Scientist: The target is transcription initiation factor IIB from Nitrososphaerota: MNIKKGDLAACYRLLVKELDLKIPVVDSVQNVARIASKIGLSEKTKRHAIDILRRAEETKISAGKNPMALAATALYISCVIMGEGHTQRDFAEAANITEVTIRNRYKGLFALIKD

The starting nanobody, numbered sequentially, is: QVQLQESGGGLVAAGGSLRLSCAASGNISDIFAMGWYRQAPGKERELVASIVSRRYPNYADSVKGRFTISRDNAKNTVYLAMASLKPEDTAVYYCAAATYDTIITSVFDAEQYAYWGQGTQVTVSS

Modelled complex:
Amino acid sequence: MNIKKGDLAACYRLLVKELDLKIPVVDSVQNVARIASKIGLSEKTKRHAIDILRRAEETKISAGKNPMALAATALYISCVIMGEGHTQRDFAEAANITEVTIRNRYKGLFALIKD
Amino acid sequence: QVQLQESGGGLVAAGGSLRLSCAASGNISDIFAMGWYRQAPGKERELVASIVSRRYPNYADSVKGRFTISRDNAKNTVYLAMASLKPEDTAVYYCAAATYDTIITSVFDAEQYAYWGQGTQVTVSS
């Protein structure tokens, strides 16, 4: 699947504007867009993952953590919630990280949307 | 370990309403998702509704608009409000829970729910 450079940039700009994101979250938004495009995730799942990452930045949970790992894990959580049926391995491969890395971030990120 | 205790089943006329309850106890802080599944005679257990947190309900197409899942955090209880009941809704209804320590791919997959209640019979007469 070929993704035009302009399409990725347009998606990025829309997401940043729609969610009123701060500069520190911007790299994570780019990573979400890249991973989601490789897997073929819905816009609803992408938006939910970005909201998780925004909350992680606001609460400093993301500090010192690999942005690619955070993006992949937020997408995995969102994918499970939305019922889209992809494995941790799918996200690990798309993000070029390990499933262990996703599991290590899982509980902390999910806590942001619990309650 | 998580324990689930169901209540609220029974016999109801078509068009009627019931409210099922599922109280969770034990290591409830580990719960990721809770839901209701049902099994009619000769059929596979199927998702009715699930909820992650209080914010992310999911419904089987066959019950959308008629059933509502909700959660009371103070009581650690999940409810299924069933309205406009049909004879095809007749089944044993099971409460299920999934925790953080299992890898799941979808809240729609019953095999990924580690904890189950005993089941409560719902019978809808015509």

Every structure and binding outcome here is computed, not measured.

Should I expect I103L+I104V to boost binding?

Colleague: No, expect little change. In CDR3, L103 trades the target's Q88 and R103 for V80, which V104 loses while keeping its backbone hydrogen bond to Y76. The hydrophobic contact seemingly just changes hands. The starting design remains the reference.

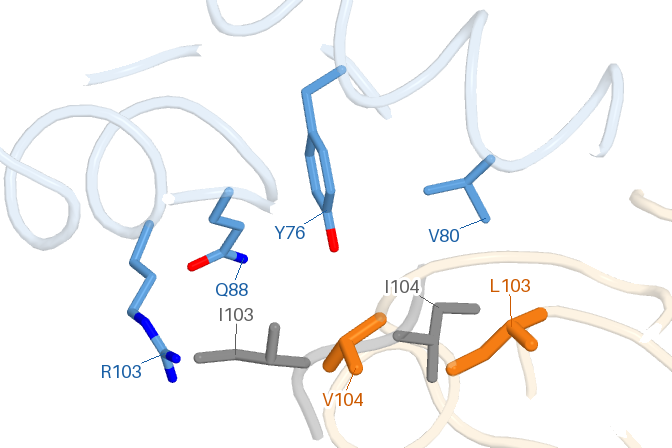
I103L+I104V beside target Y76, V80, Q88 and R103, with old side chains gray, new ones orange and target residues blue. In every panel, a dashed line is a polar contact in that particular model; the text goes by what most predictions agree on, which may be fewer bonds.

Scientist: How does I31L+Y56L look for binding?

Colleague: Unremarkable, with predicted binding about unchanged. CDR1 residue 31 only grazes the target either way. In CDR2, L56 still touches target H48 and I113 but loses I81 and tyrosine's hydrogen bond to H48. New CDR3 contacts may compensate. Neither substitution is kept.

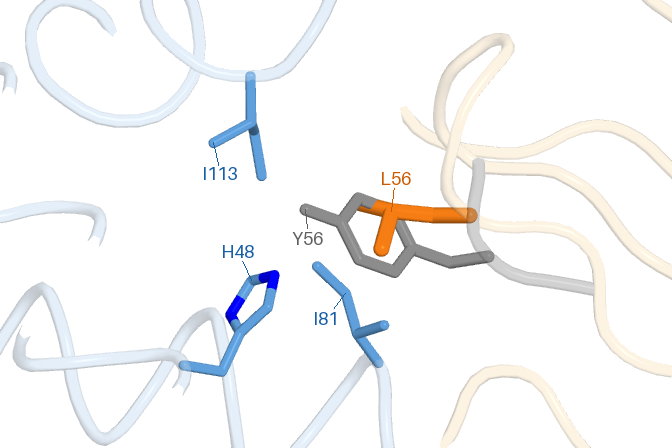
Y56L beside target H48, I81 and I113.

Scientist: Does S29R+N58I make this binder stickier?

Colleague: No, less sticky in the model, with no reliable placement. Arginine puts positive charge where CDR1's S29 backbone bonded to target K114, and isoleucine cannot make N58's hydrogen bond from CDR2 to the target's I81 backbone. Either could hurt.

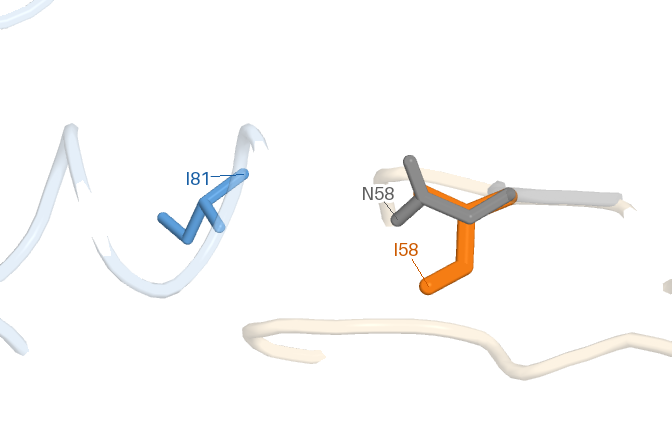
N58I near target I81, with the variant overlaid on the earlier pose.

Scientist: Is binding better after S29D+Y100F, or not?

Colleague: Far better, by prediction. D29 forms a salt bridge with target K114. In CDR3, F100 loses tyrosine's hydrogen bond to that lysine but stays against target Y106, K107 and F110. The binder also gains contact with I81 and a backbone hydrogen bond to V80. Charge pairing and a more hydrophobic ring could both help. This becomes the reference.

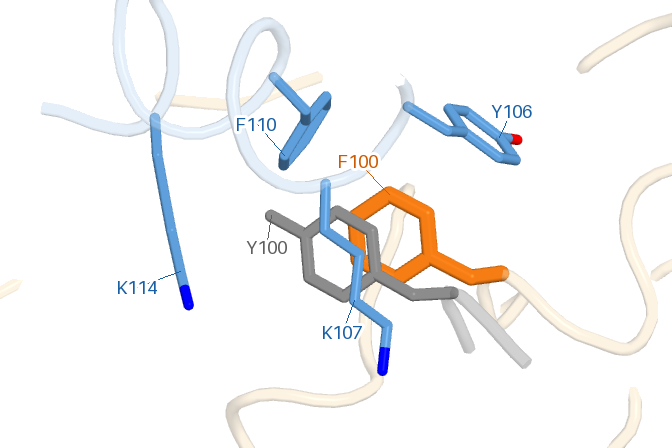
Y100F beside target Y106, K107, F110 and K114.

Scientist: Should I expect Y56I+V107I to boost binding?

Colleague: Yes, a boost is likely. I56 keeps target I81 while giving up H48 and I113. CDR3's I107 retains valine's contacts with target V80 and I81, including the backbone bond. Isoleucines may fit this hydrophobic patch better, though the contacts show no obvious gain, and D29's salt bridge disappears. Both substitutions join the reference.

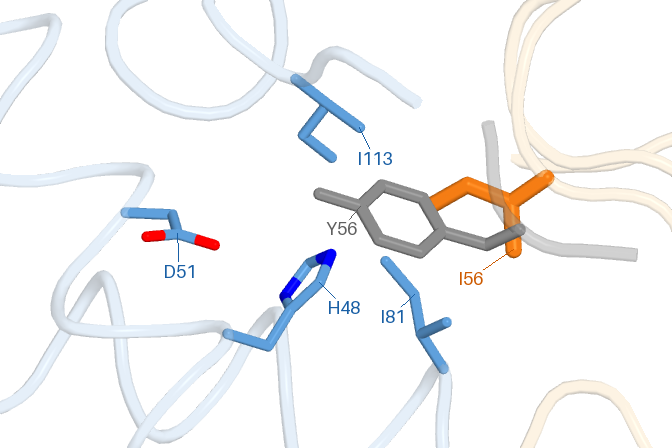
Y56I beside target H48, D51, I81 and I113.

Scientist: How does F100G+F108I look for binding?

Colleague: Very poor; predicted binding deteriorates sharply, leaving no trustworthy pose. Glycine removes the ring lying against target Y106, K107 and F110, while isoleucine replaces the CDR3 ring resting on target G83. Either loss could unseat the loop.

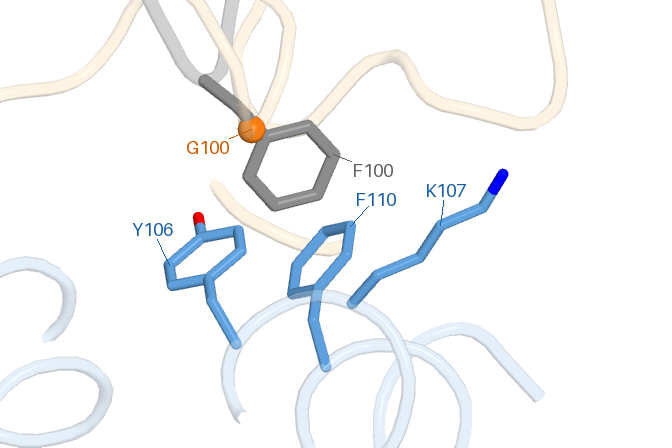
F100G beside target Y106, K107 and F110.

Scientist: Does F100W+T105K make it stickier?

Colleague: No, it is predicted to be far less sticky, and its position is uncertain. Tryptophan may crowd F100's site. Lysine, long and charged, may not fit where CDR3's compact T105 meets the target's G85, H86 and T87 loop.

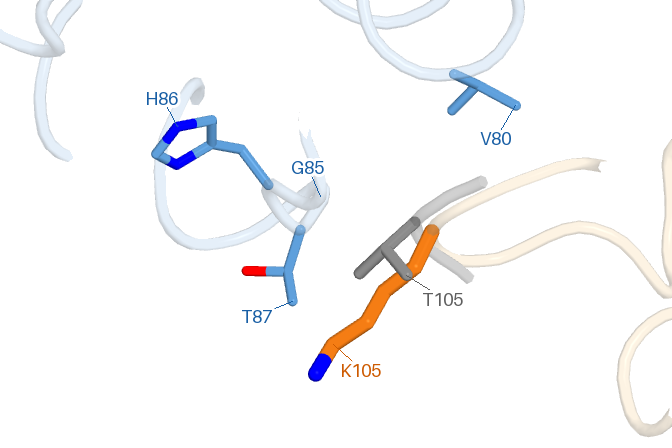
T105K beside target V80, G85, H86 and T87.

Scientist: Is binding better after I103L+S106N, or not?

Colleague: Not. It's computed to be much worse. L103 leaves target V80 and only brushes Y76 and Q88. N106 settles against target G83, which serine hardly reached, and binder T105 gains a backbone bond to G85. I103L was tolerated alongside I104V, so asparagine or the changed surroundings may be responsible.

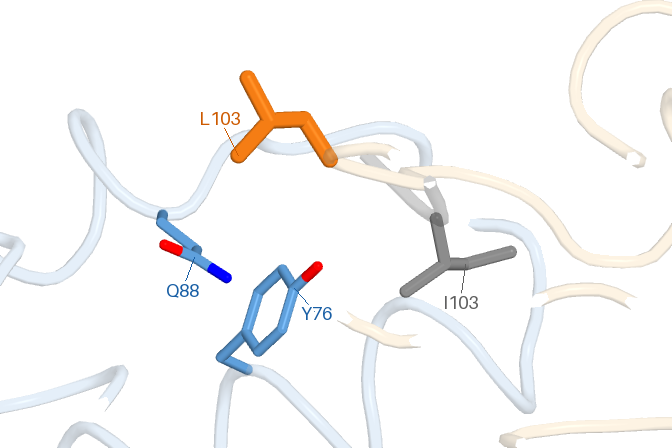
I103L near target Y76 and Q88, with the old binder overlaid on the new pose.

Scientist: Should I expect F108N+E111S to boost binding?

Colleague: No, expect a steep decline. N108 loses phenylalanine's contact with target G83, while CDR3 residue 111 has no lasting contact before or after. Glycine leaves backbone exposed for a flat ring to cover, so I suspect the lost ring.

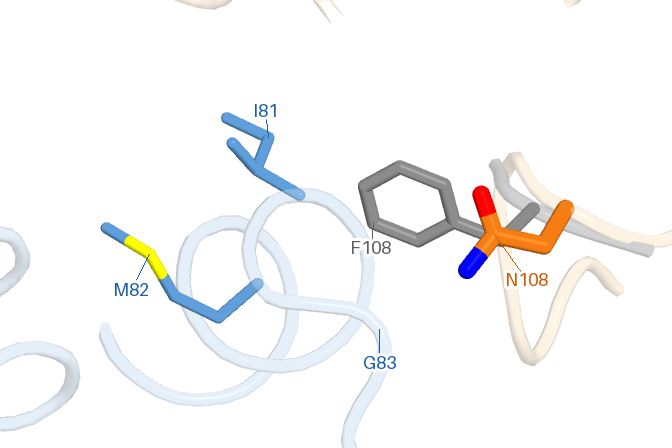
F108N beside target I81, M82 and G83.

Scientist: How does F32L+I103Y look for binding?

Colleague: Poor; modelled binding deteriorates. CDR1's F32 spans target V80, I81, Y106 and F110, whereas the smaller leucine reaches only F110. Y103 moves from target V80 to R103. Thinner coverage of the hydrophobic patch is a plausible cause.

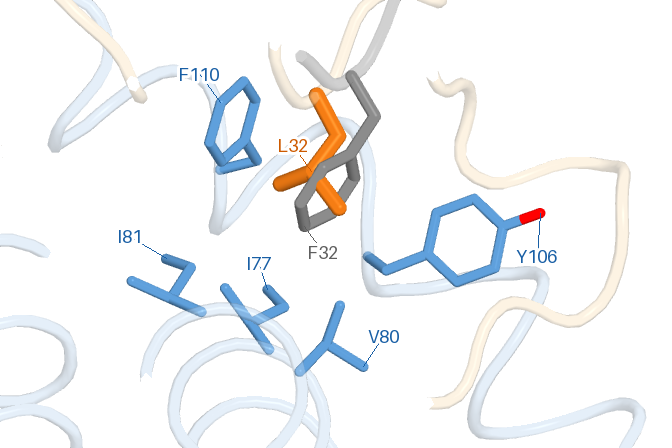
F32L beside target I77, V80, I81, Y106 and F110.

Scientist: Does I56Y+T105S make it stickier?

Colleague: No, less sticky, the model suggests. Y56 regains target I113 and its hydrogen bond to H48, and S105 touches the same loop residues as threonine. The contacts don't explain the decline, though it undoes part of an earlier favorable pair and removes threonine's methyl group.

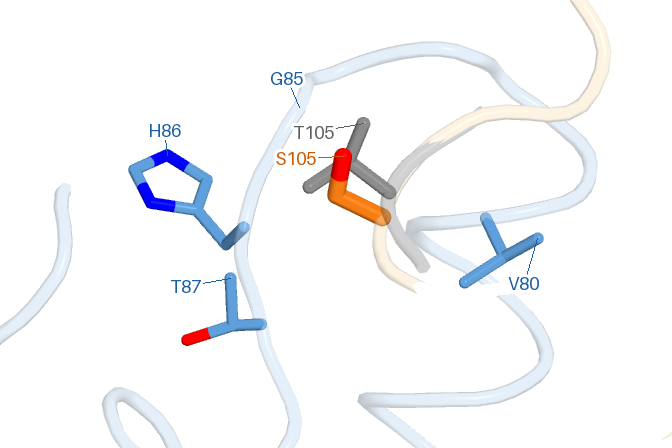
T105S beside target V80, G85, H86 and T87.

Scientist: Is binding better after R55Y+T105V, or not?

Colleague: Not. The prediction is far worse, without a dependable pose. CDR2's R55 lay against target K114 and D115, and tyrosine removes its charge. Valine keeps threonine's shape but lacks the hydroxyl, which may suit the polar target loop. Their effects can't be separated.

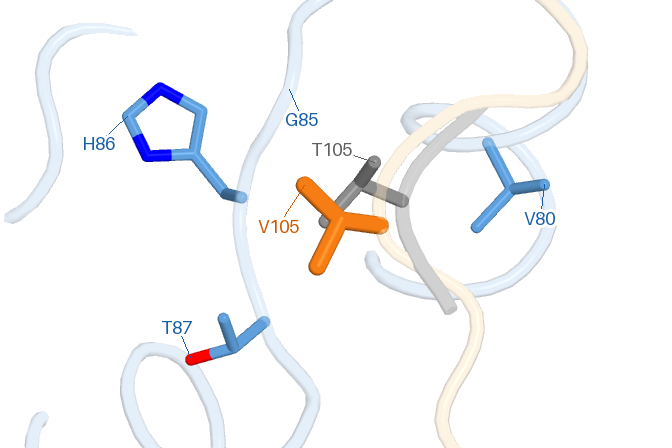
T105V beside target V80, G85, H86 and T87.

Scientist: Should I expect R55I+F100W to boost binding?

Colleague: No, expect a large decline and no settled placement. Isoleucine puts a hydrophobic group by the target's charged K114 and D115. Both tryptophan variants fare badly, hinting at limited room beside target Y106 and F110, although neither isolates it.

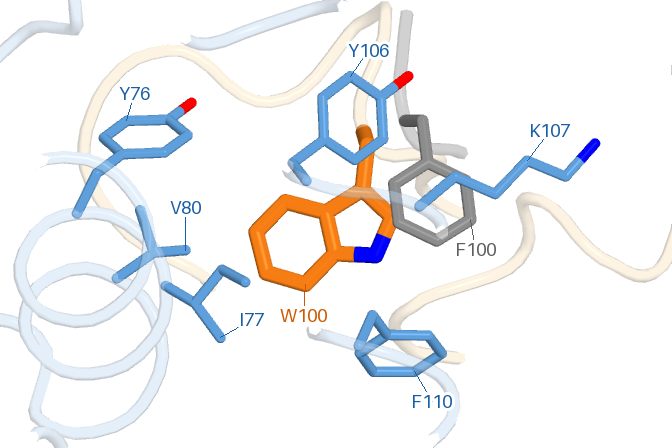
F100W beside target Y76, I77, V80, Y106, K107 and F110.

Scientist: How does I56Y+F108W look for binding?

Colleague: Very poor; computed binding drops sharply. Y56 again bonds to target H48, but W108 loses G83. Binder I107 also loses its backbone bond to V80, T105 leaves H86, and F32 leaves I81. The larger ring may be displacing CDR3.

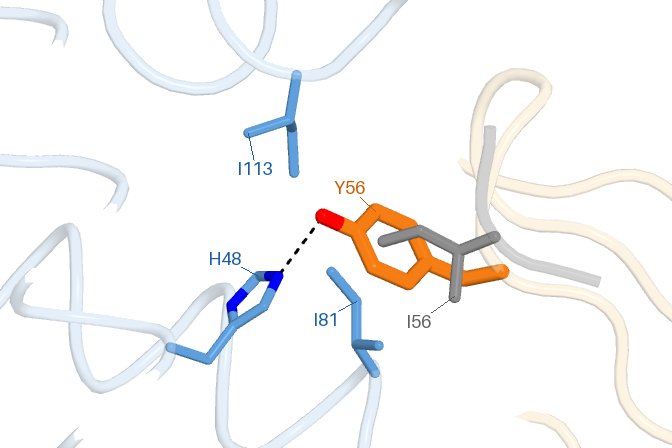
I56Y beside target H48, I81 and I113.

Scientist: Does F100Y+F108L make it stickier?

Colleague: No, far less sticky by prediction, with no convincing pose. The starting design accommodated Y100 against target Y106, K107 and F110, so suspicion falls more on leucine replacing the ring over G83, though the restored hydroxyl could contribute.

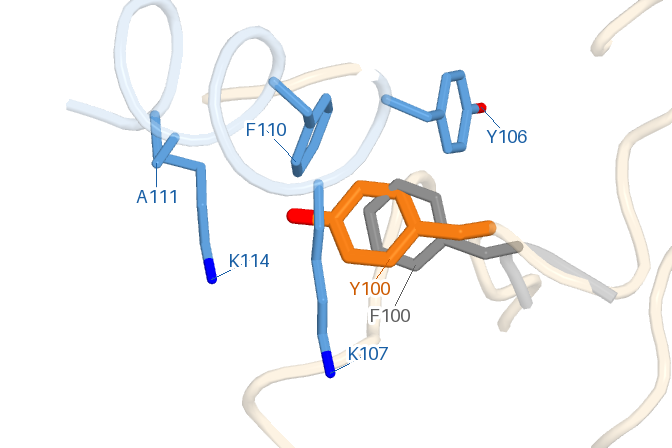
F100Y beside target Y106, K107, F110, A111 and K114.

Scientist: Is binding better after R55N+P57I, or not?

Colleague: Better, yes, in the model. N55 gives up target K114 and D115, and residue 57 makes no persistent contact either way. However, the binder's R54 backbone now hydrogen-bonds to D115, and framework R71 forms a salt bridge with it. Replacing arginine and rigid proline may let CDR2 settle differently. This is the new reference.

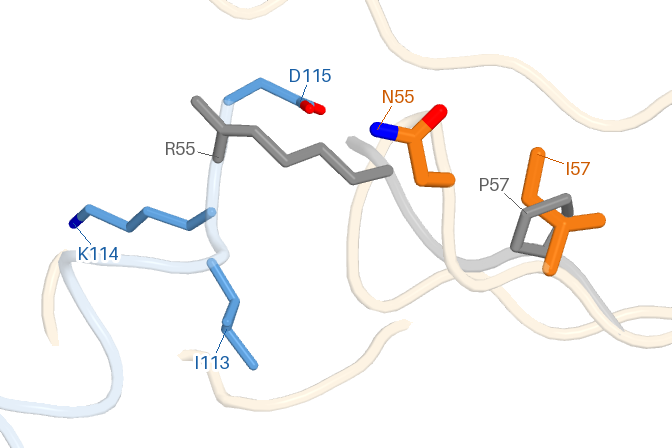
R55N+P57I near target I113, K114 and D115.

Scientist: Should I expect R54S+F108R to boost binding?

Colleague: No, expect a major decline. S54 keeps the backbone bond to target D115 and adds another hydrogen bond. F108 rested on target M82 and G83; arginine still touches G83 and bonds to M82's backbone. These polar bonds apparently cannot make up for the lost ring, R54's charge, or both.

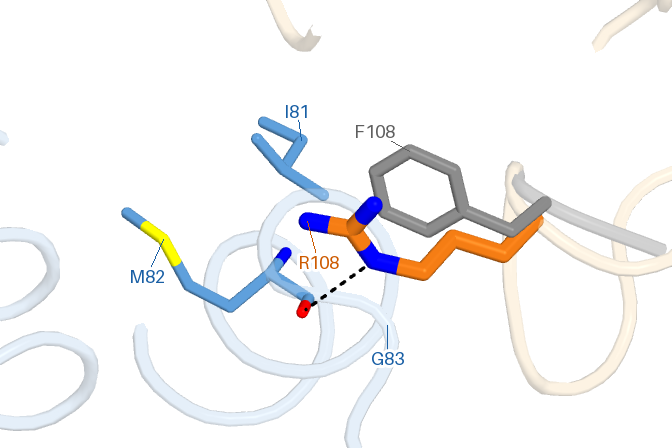
F108R beside target I81, M82 and G83.

Scientist: How does D30I+F108T look for binding?

Colleague: Very poor; predicted binding falls steeply. In CDR1, I30 loses aspartate's salt bridge with target K107, and little T108 loses M82 and G83. Binder R71's salt bridge goes too, as do CDR3 contacts with H86 and V80, suggesting widespread loosening.

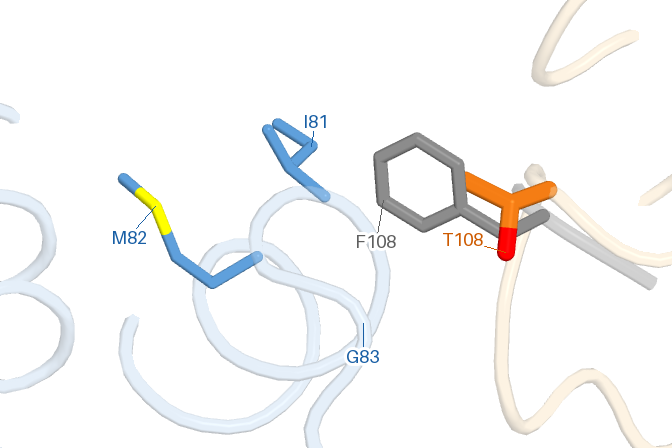
F108T beside target I81, M82 and G83.

Scientist: Which design comes out best?

Colleague: The one carrying S29D+R55N+Y56I+P57I+Y100F+V107I, confidently posed and predicted to bind far better than the start: QVQLQESGGGLVAAGGSLRLSCAASGNIDDIFAMGWYRQAPGKERELVASIVSRNIINYADSVKGRFTISRDNAKNTVYLAMASLKPEDTAVYYCAAATFDTIITSIFDAEQYAYWGQGTQVTVSS

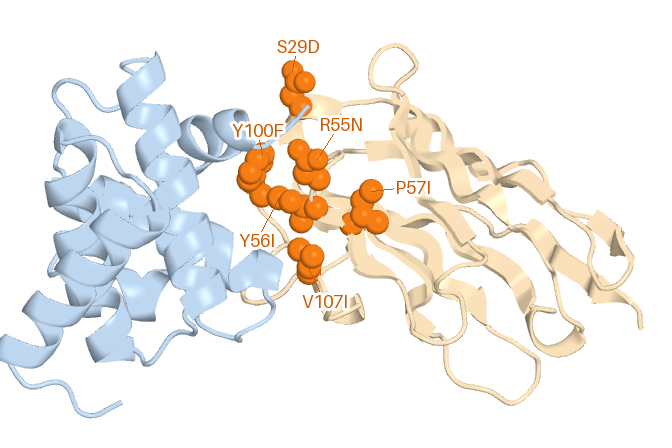
The final complex, with target pale blue, binder pale orange and side chains differing from the start as orange spheres.

Scientist: What does this target want from a binder?

Colleague: The predictions favor hydrophobic coverage of target V80, I81, Y106 and F110, supplied by binder F32, V52, I56, F100, I103 and I107. They favor phenylalanine at 108 over target M82 and G83, and threonine at 105 against the neighboring loop. Backbone bonds from binder I104 and I107 hold target Y76 and V80. At the edges, binder D30 pairs with K107 and R71 with D115. D29 arrived with the largest predicted gain, though its salt bridge does not persist.

Every substitution came paired, so individual credit is uncertain. Still, the predictions argue against replacing F108, F100 or T105, shrinking F32, or trading hydrophobic fit for extra hydrogen bonds.